# Side-chain swaps in a minibinder against ATP--guanido phosphotransferase

The target was ATP--guanido phosphotransferase from Clostridiaceae bacterium.

Target sequence: MSWYEEHGADQDVVISTRVRFARNIKGYKFPHLLNSEKTAELTNEVVTAVQRLDPKSFHMVELNSMNLIDKQSLAERHLISPQLINSKQNKSLLINQNEDLSVLILDEDHLRIQAIKAGFSPDQAFVQAKNLAVALESVLEIACDQEFGYLTACPTNVGTGLRISALLHVPGLEYLNQLKYMIDSLRRSGFTVRGYYGEGSSEQGQMLQISNQITLGKTDQELVNQFKTILSVFIKQEREARKHWYEREQIKLQDKIYRSKAILSNAYLIGHEEAFNCLSDVRLGRALGFEGFPDYTDILTLTYLIGVGSIQKKEGQILNSEQRDIARAKLIKKYFADFINNKDH

Starting binder sequence: MTLSERLERLARSAPPERRAKMERIAAKLPNGELFAAWLVNMMEMIFVGPFGLTDEERDELVDLLLELAEARTPEERARVLEENGDPELFAKLP

The predicted pose of the binder on its target:
Amino acid sequence: MSWYEEHGADQDVVISTRVRFARNIKGYKFPHLLNSEKTAELTNEVVTAVQRLDPKSFHMVELNSMNLIDKQSLAERHLISPQLINSKQNKSLLINQNEDLSVLILDEDHLRIQAIKAGFSPDQAFVQAKNLAVALESVLEIACDQEFGYLTACPTNVGTGLRISALLHVPGLEYLNQLKYMIDSLRRSGFTVRGYYGEGSSEQGQMLQISNQITLGKTDQELVNQFKTILSVFIKQEREARKHWYEREQIKLQDKIYRSKAILSNAYLIGHEEAFNCLSDVRLGRALGFEGFPDYTDILTLTYLIGVGSIQKKEGQILNSEQRDIARAKLIKKYFADFINNKDH
Amino acid sequence: MTLSERLERLARSAPPERRAKMERIAAKLPNGELFAAWLVNMMEMIFVGPFGLTDEERDELVDLLLELAEARTPEERARVLEENGDPELFAKLP
Repeated sequence: MSWYEEHGADQDVVISTRVRFARNIKGYKFPHLLNSEKTAELTNEVVTAVQRLDPKSFHMVELNSMNLIDKQSLAERHLISPQLINSKQNKSLLINQNEDLSVLILDEDHLRIQAIKAGFSPDQAFVQAKNLAVALESVLEIACDQEFGYLTACPTNVGTGLRISALLHVPGLEYLNQLKYMIDSLRRSGFTVRGYYGEGSSEQGQMLQISNQITLGKTDQELVNQFKTILSVFIKQEREARKHWYEREQIKLQDKIYRSKAILSNAYLIGHEEAFNCLSDVRLGRALGFEGFPDYTDILTLTYLIGVGSIQKKEGQILNSEQRDIARAKLIKKYFADFINNKDH
Repeated sequence: MTLSERLERLARSAPPERRAKMERIAAKLPNGELFAAWLVNMMEMIFVGPFGLTDEERDELVDLLLELAEARTPEERARVLEENGDPELFAKLP
């Protein structure tokens, strides 16, 4: 069972929570300064360490040996950044069975240790990632200074190396034209805000990724607590905005949401952008308590499976645009049919 | 090539004000092997890395590194980042 098939707290607003630790190994320069021999040496050292700690849970993926479709599928599930799809430098990913725990080797730092959980789950993601980070430190010579803490490529990560982020669904704040104020407030508090598809993307699907940025001078627990406090405020504000929207424009909102559900249930062709935006409307319908709407786990699972890489991976072949639109529509209709059949169980 | 030699190479083409700051960073190199290596790696990342930094952004990062290297307590380090941090600049780094 993959992590996105599990329930989490506050799933009406928070789609997922991620915790990432950056770590570097003594005696090596930062990744972009390493030659191929040092790259191979460091990679083998990390793989050997993970195998010693847990020989059965992780499998290794070498990005340069993967075909394009498989790399696209990884990026669509947020296991690698989109920039790595076409990278010529060989980078390796160690990932567990349900994809909720991974180690990315030789990206910006030597190690990026990541846990991801459904919903607003900062404590659970933290414990899982931290336990692996501590275990790896017991068998690797991690660069940790007595005064400065963990030494990382970005100065903002020096200290704990901790990055915590959440993906939020914010249609209410967008409707009330309050999204700009939310983003400005987060940035003043030392957070970064990105769209679902990363920097430069619009807020497609009314989703935002929010991350802390500055870690120096703070403990792990201070960072987690600060993140929980800030996000709790915005979760409440989004819920209030949705209530206000529904009270003011009930018929228009119902029409928007049910039209999107009808498209997803009935289309014979659907492009990725249209499907993604329709799934955003269906997620809001679920949050508003509309009957006959799929659960958050089904919506999130579909959001990943409809991606360009993921749909071709599922079909087992390269598809042109029209073939992808056909396959996507068929997949979505199957999920809605299965959801209707299972909703009484 | 030693850490000092690497840093001196970066300093040679720098304006006098930036060179003086880099020389103060170099004076911190004997204070600890890990921290010294980190400072040099950071300077090389700033000036050689593929991050598209302007000269002003590089100077801002050098100033930040100098203040971090001189800070003595966790509270001082936090203050340095709060007073000198630039969220847009940090978004260009990993």

All structures and binding outcomes here were predicted by computation, not measured in experiments.

## L81Y

Computed binding went down with L81Y, in binder helix 5. The leucine had packed against target I214 and L216, whereas the variant could not be placed reliably. Tyrosine's rigid ring and polar hydroxyl may have fitted poorly between these aliphatic neighbours.

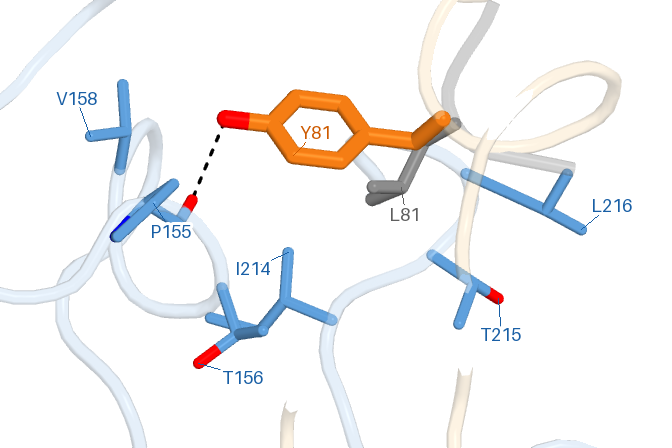
L81Y near target I214 and L216, with the old side chain gray, the new one orange and target residues blue. Throughout, dashed lines are the polar contacts of just the one model drawn; the description keeps to bonds found in a majority of the models.

## R6D

The helix 1 swap R6D was predicted to be damaging. Binder R6 had sat near target K29, so aspartate might have turned repulsion into attraction. No dependable binding geometry emerged, however, and the contacts did not explain the loss.

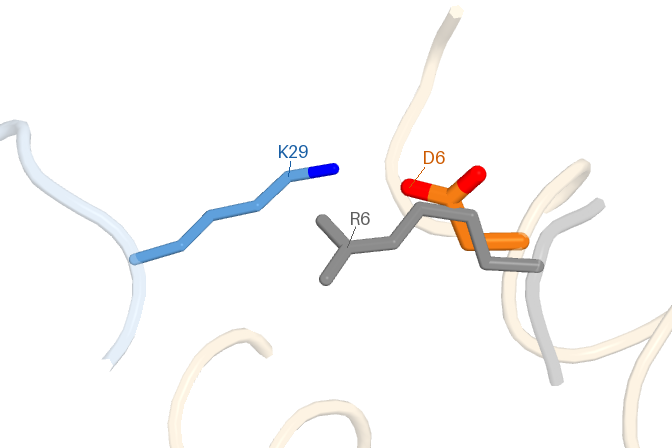
R6D overlaid on the earlier design's pose, beside target K29.

## N41V

With N41V in helix 3, the design was predicted to bind worse. Binder N41 had rested against target F30, but the valine's position was uncertain. Although more hydrophobic, valine branches close to the backbone and may have matched that ring less well.

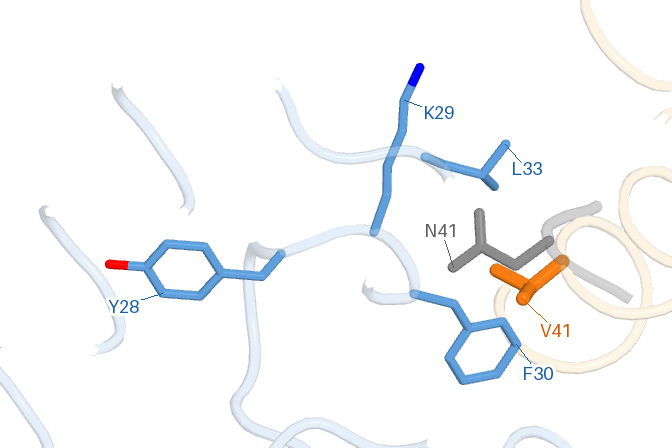
N41V superimposed on the earlier pose, with target Y28, K29, F30 and L33.

## M45L

The modelled interface deteriorated with M45L, also in helix 3. Methionine had touched target H32 and A153, and the variant gave no trustworthy arrangement. Leucine kept the hydrophobic character, suggesting that methionine's reach or flexibility mattered.

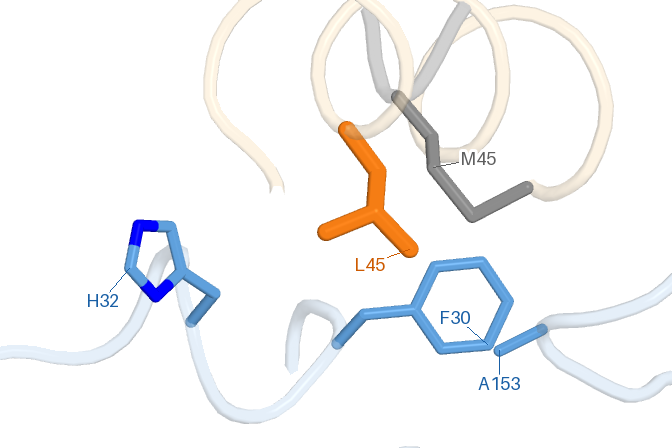
M45L with target F30, H32 and A153.

## A91R

A91R, in helix 6, was inferior by the score. The alanine had made no consistent target contact, and the variant's placement was unresolved, so the contacts offered no explanation.

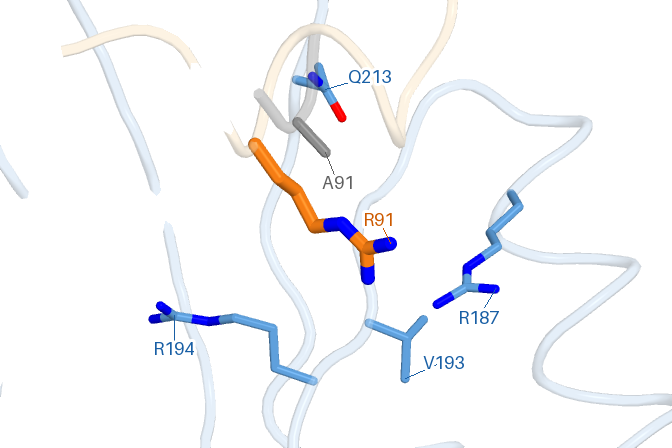
A91R alongside target R187, V193, R194 and Q213.

## F90E

Swapping in glutamate in helix 6, F90E, lowered computed binding. The binder's phenylalanine had leaned on target T156. The new complex was too uncertain to interpret, but replacing a broad nonpolar ring with a carboxylate plausibly cost packing.

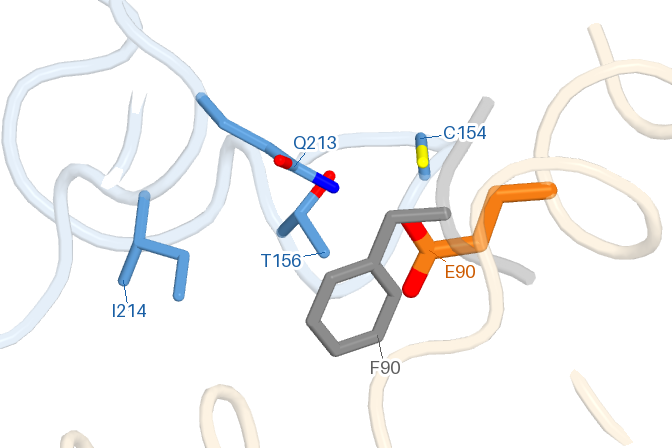
F90E near target C154, T156, Q213 and I214.

## F35W

The helix 3 variant F35W was predicted to bind worse. Binder F35 had made an aromatic contact with target F148, while tryptophan's contacts could not be established. Its larger ring system may have been too bulky here.

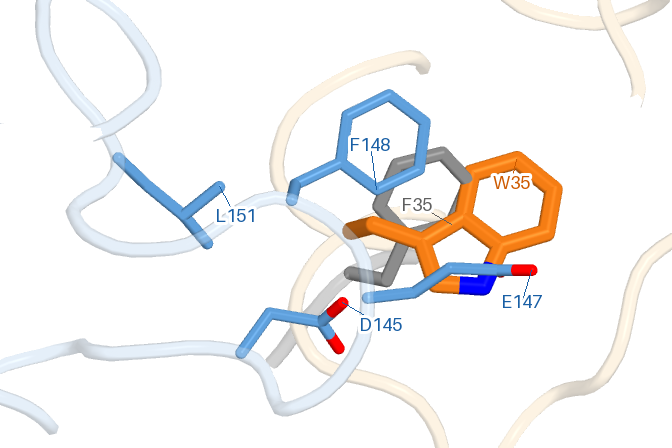
F35W with target D145, E147, F148 and L151.

## W38Y+E44Q+F90L

Together, W38Y+E44Q+F90L were predicted to be damaging. In helix 3, binder W38 had packed against target L151 and V158 and hydrogen-bonded to the backbone of target T152. Binder E44 had grazed target L33, and binder F90 had met target T156. The variant lacked a reliable pose. Shrinking the aromatic residues may have removed useful surface, but no single swap could be blamed.

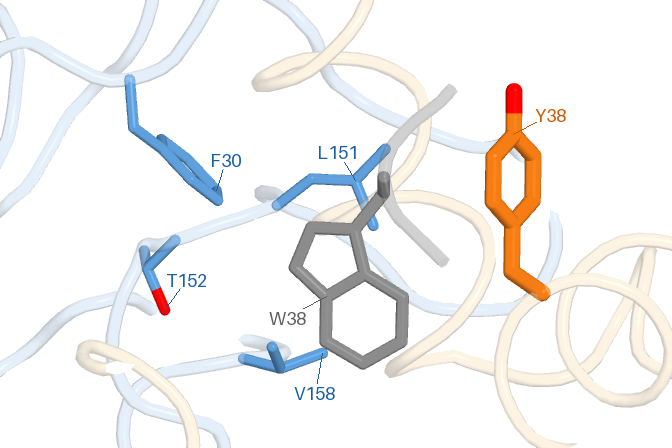
W38Y laid onto the earlier pose, among target F30, L151, T152 and V158.

## A91Q

Computed binding also fell with A91Q, and the binder's placement became uncertain. Binder A91 had no steady contact to lose, leaving the cause unclear. Since neutral glutamine and arginine both fared worse, positive charge alone could not account for the pattern.

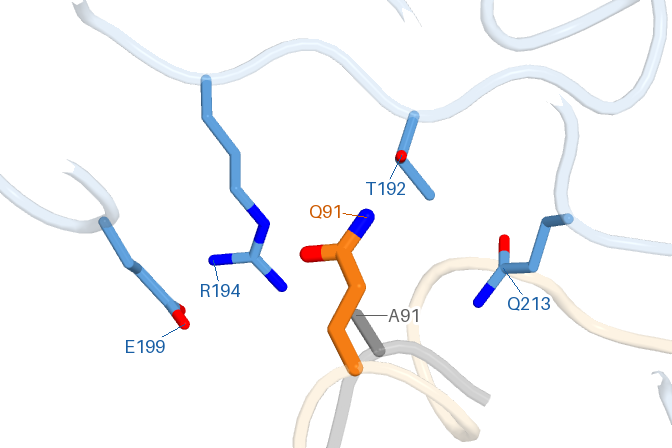
A91Q overlaid on the earlier pose, near target T192, R194, E199 and Q213.

## E44D+L68E+L81F

The variant E44D+L68E+L81F was inferior by the score. Binder E44 had only brushed target L33, as binder L68 in helix 4 had brushed target F148 and L216. No convincing complex was obtained. A charge beside those hydrophobic residues could have hurt, as could another ring at binder position 81, but the effects were inseparable.

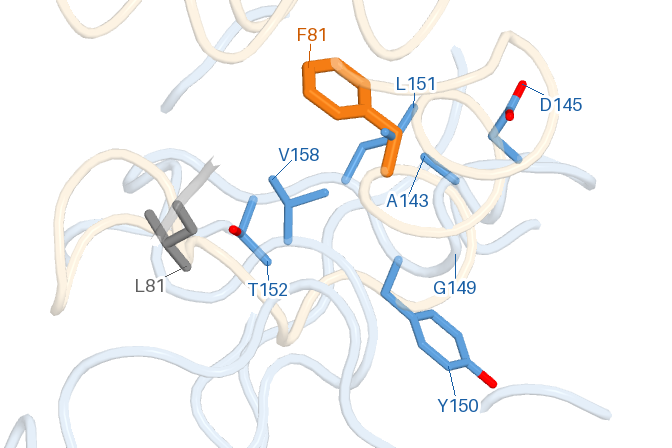
L81F superimposed on the earlier pose, with target residues including Y150, L151, T152 and V158.

## M42V+E44K

With M42V+E44K in helix 3, the modelled interface deteriorated. Binder M42 had reached target F30, A153 and P155, while binder E44 lay at the margin by target L33. Valine may have been too short, or the charge reversal unfavorable; the uncertain structure could not settle this. The starting design remained the running best.

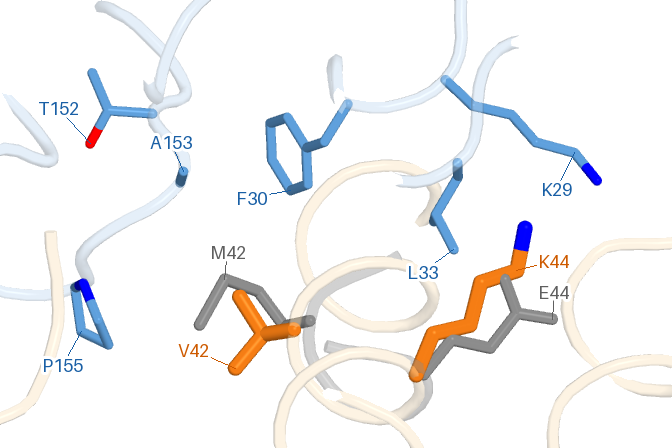
M42V+E44K laid onto the earlier pose, near target K29, F30, L33, A153 and P155.

## R77Y+L81V

Computed binding went up greatly with R77Y+L81V in helix 5, and this variant became the running best. Binder R77 had packed against target E147, F148 and L216 and hydrogen-bonded to the E147 backbone. Tyrosine kept target F148 and L216, added P155 and V158, and bonded to the P155 backbone instead. Binder V81 retained target I214 but lost L216, which binder P74 now contacted.

Tyrosine plausibly suited this patch by covering nonpolar surface while offering a hydroxyl to the backbone. The smaller valine may have made room, though neither swap was tested alone.

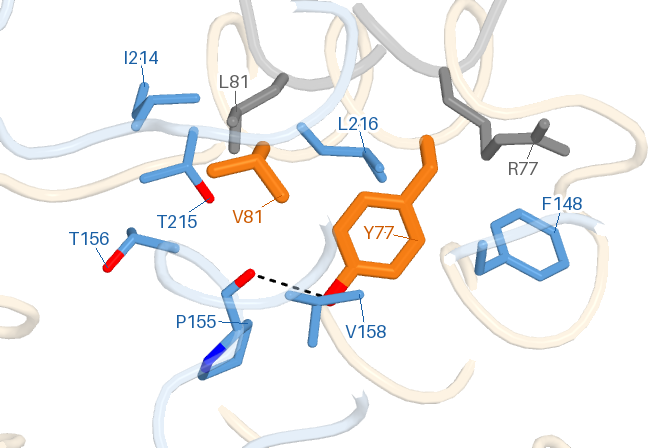
R77Y+L81V among target F148, P155, V158, I214 and L216.

## T73L+P94W

The loop swaps T73L+P94W gave a variant predicted to bind far worse than the running best. Binder T73 had lightly touched target F148, and the terminal binder P94 had rested on target E108. Neither replacement could be located with confidence. Added hydrophobic bulk at either site might have disturbed the fit.

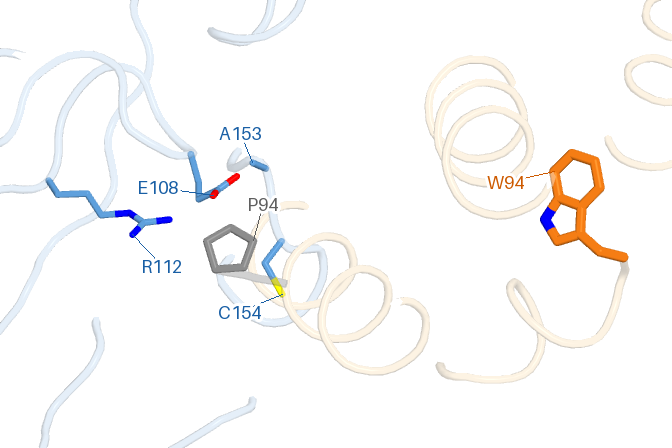
P94W overlaid on the earlier pose, beside target E108, R112, A153 and C154.

## T73D

T73D was predicted to be damaging and was not kept. The aspartate still skimmed target F148 and now also approached target E147. Elsewhere, binder E44 gained packing with target L33, and binder P74 with target F148. Repulsion between the aspartate and target E147, or loss of threonine's particular fit in the loop, may have outweighed those gains.

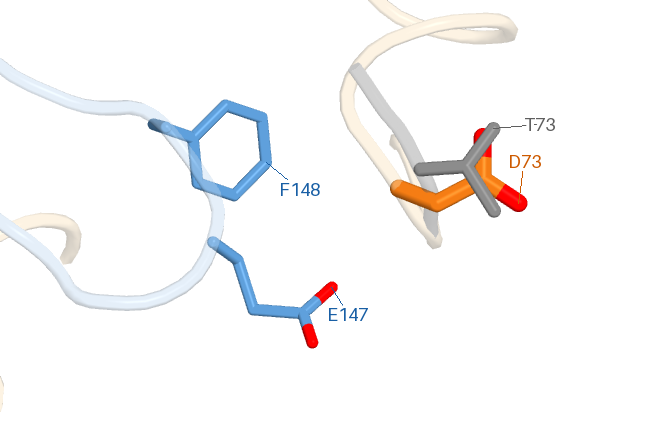
T73D next to target E147 and F148.

## P74S

The modelled interface improved with P74S in helix 5, which joined R77Y+L81V in the running best. Proline had packed against target E147 and L216. Serine instead hydrogen-bonded to E147 through both backbone and side chain, and the backbone of binder A91 gained a bond to target R194. Proline lacks a backbone NH, so supplying that donor beside a glutamate probably helped.

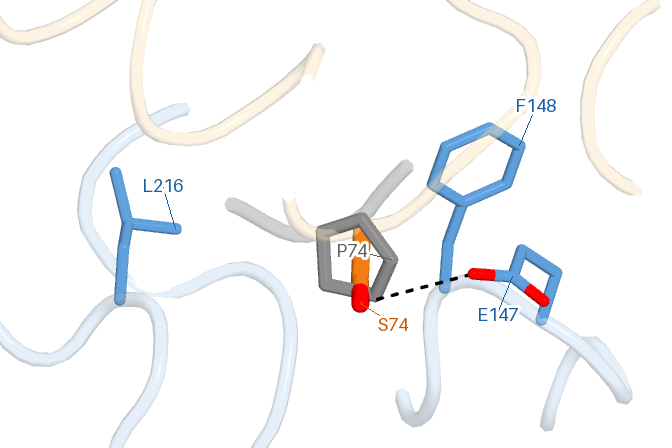
P74S with target E147, F148 and L216.

## L34I+V48E+P94A

L34I+V48E+P94A was superior by the score and became the running best. In helix 3, binder I34 kept leucine's contacts with target K26 and A143 and added C144 and L151. Binder E48, like the valine before it, scarcely reached target L33, while binder A94 only grazed target E108.

Elsewhere, binder W38 gained target P155, and binder F51 gained target H32. Binder R9 replaced R6 as the like charge near target K29. Binder F90 lost contact with target Q213, and binder A91 lost its bond to target R194. Isoleucine's broader packing was a plausible contributor, but no variant isolated it.

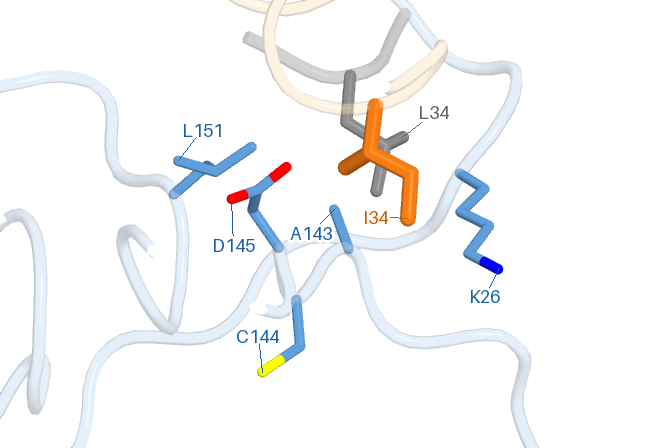
L34I among target K26, A143, C144, D145 and L151.

## The overall best design

The best design carried L34I+V48E+P74S+R77Y+L81V+P94A. It was predicted to bind far better than the start, with a confidently modelled interface.

Final binder sequence: MTLSERLERLARSAPPERRAKMERIAAKLPNGEIFAAWLVNMMEMIFEGPFGLTDEERDELVDLLLELAEARTSEEYARVVEENGDPELFAKLA

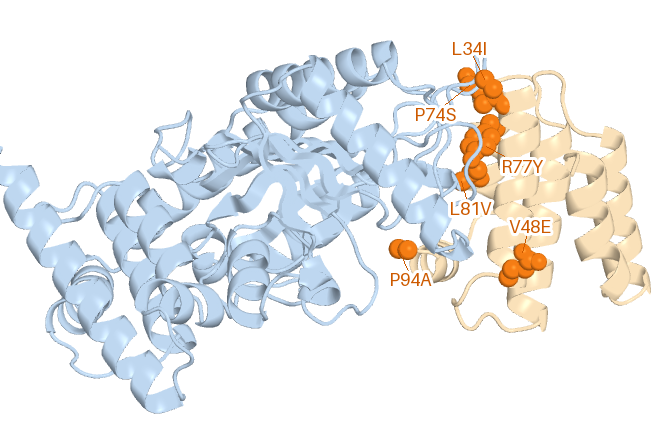
The whole final complex, with the target pale blue, the binder pale orange and side chains that differ from the start as orange spheres.

## What this target wants from a binder

The predictions favored closely fitted, largely hydrophobic packing over target F30, F148, L151, A153, P155, V158 and L216. Binder helix 3 supplied much of it through branched I34, aromatic F35 and W38, and flexible M42 and M45, alongside polar N41. Binder F90 added a ring against target C154, P155 and T156. In helix 5, the favored pairing was tyrosine at 77 with a small aliphatic residue at 81.

The favored polar contacts complemented this packing. Binder W38 and Y77 hydrogen-bonded to the target backbone, and binder S74 retained its backbone bond to target E147. Binder E44 ended in a salt bridge with target K29, although it was never swapped alone.

On the binder, the predictions argued against rings at 81, acids at 6, 73 or 90, and long polar side chains at 91. Paired bulky swaps at 73 and 94 were strongly disfavored. Even the conservative F35W and M45L lowered computed binding, suggesting that this surface called for the particular shape of each side chain as well as its hydrophobicity.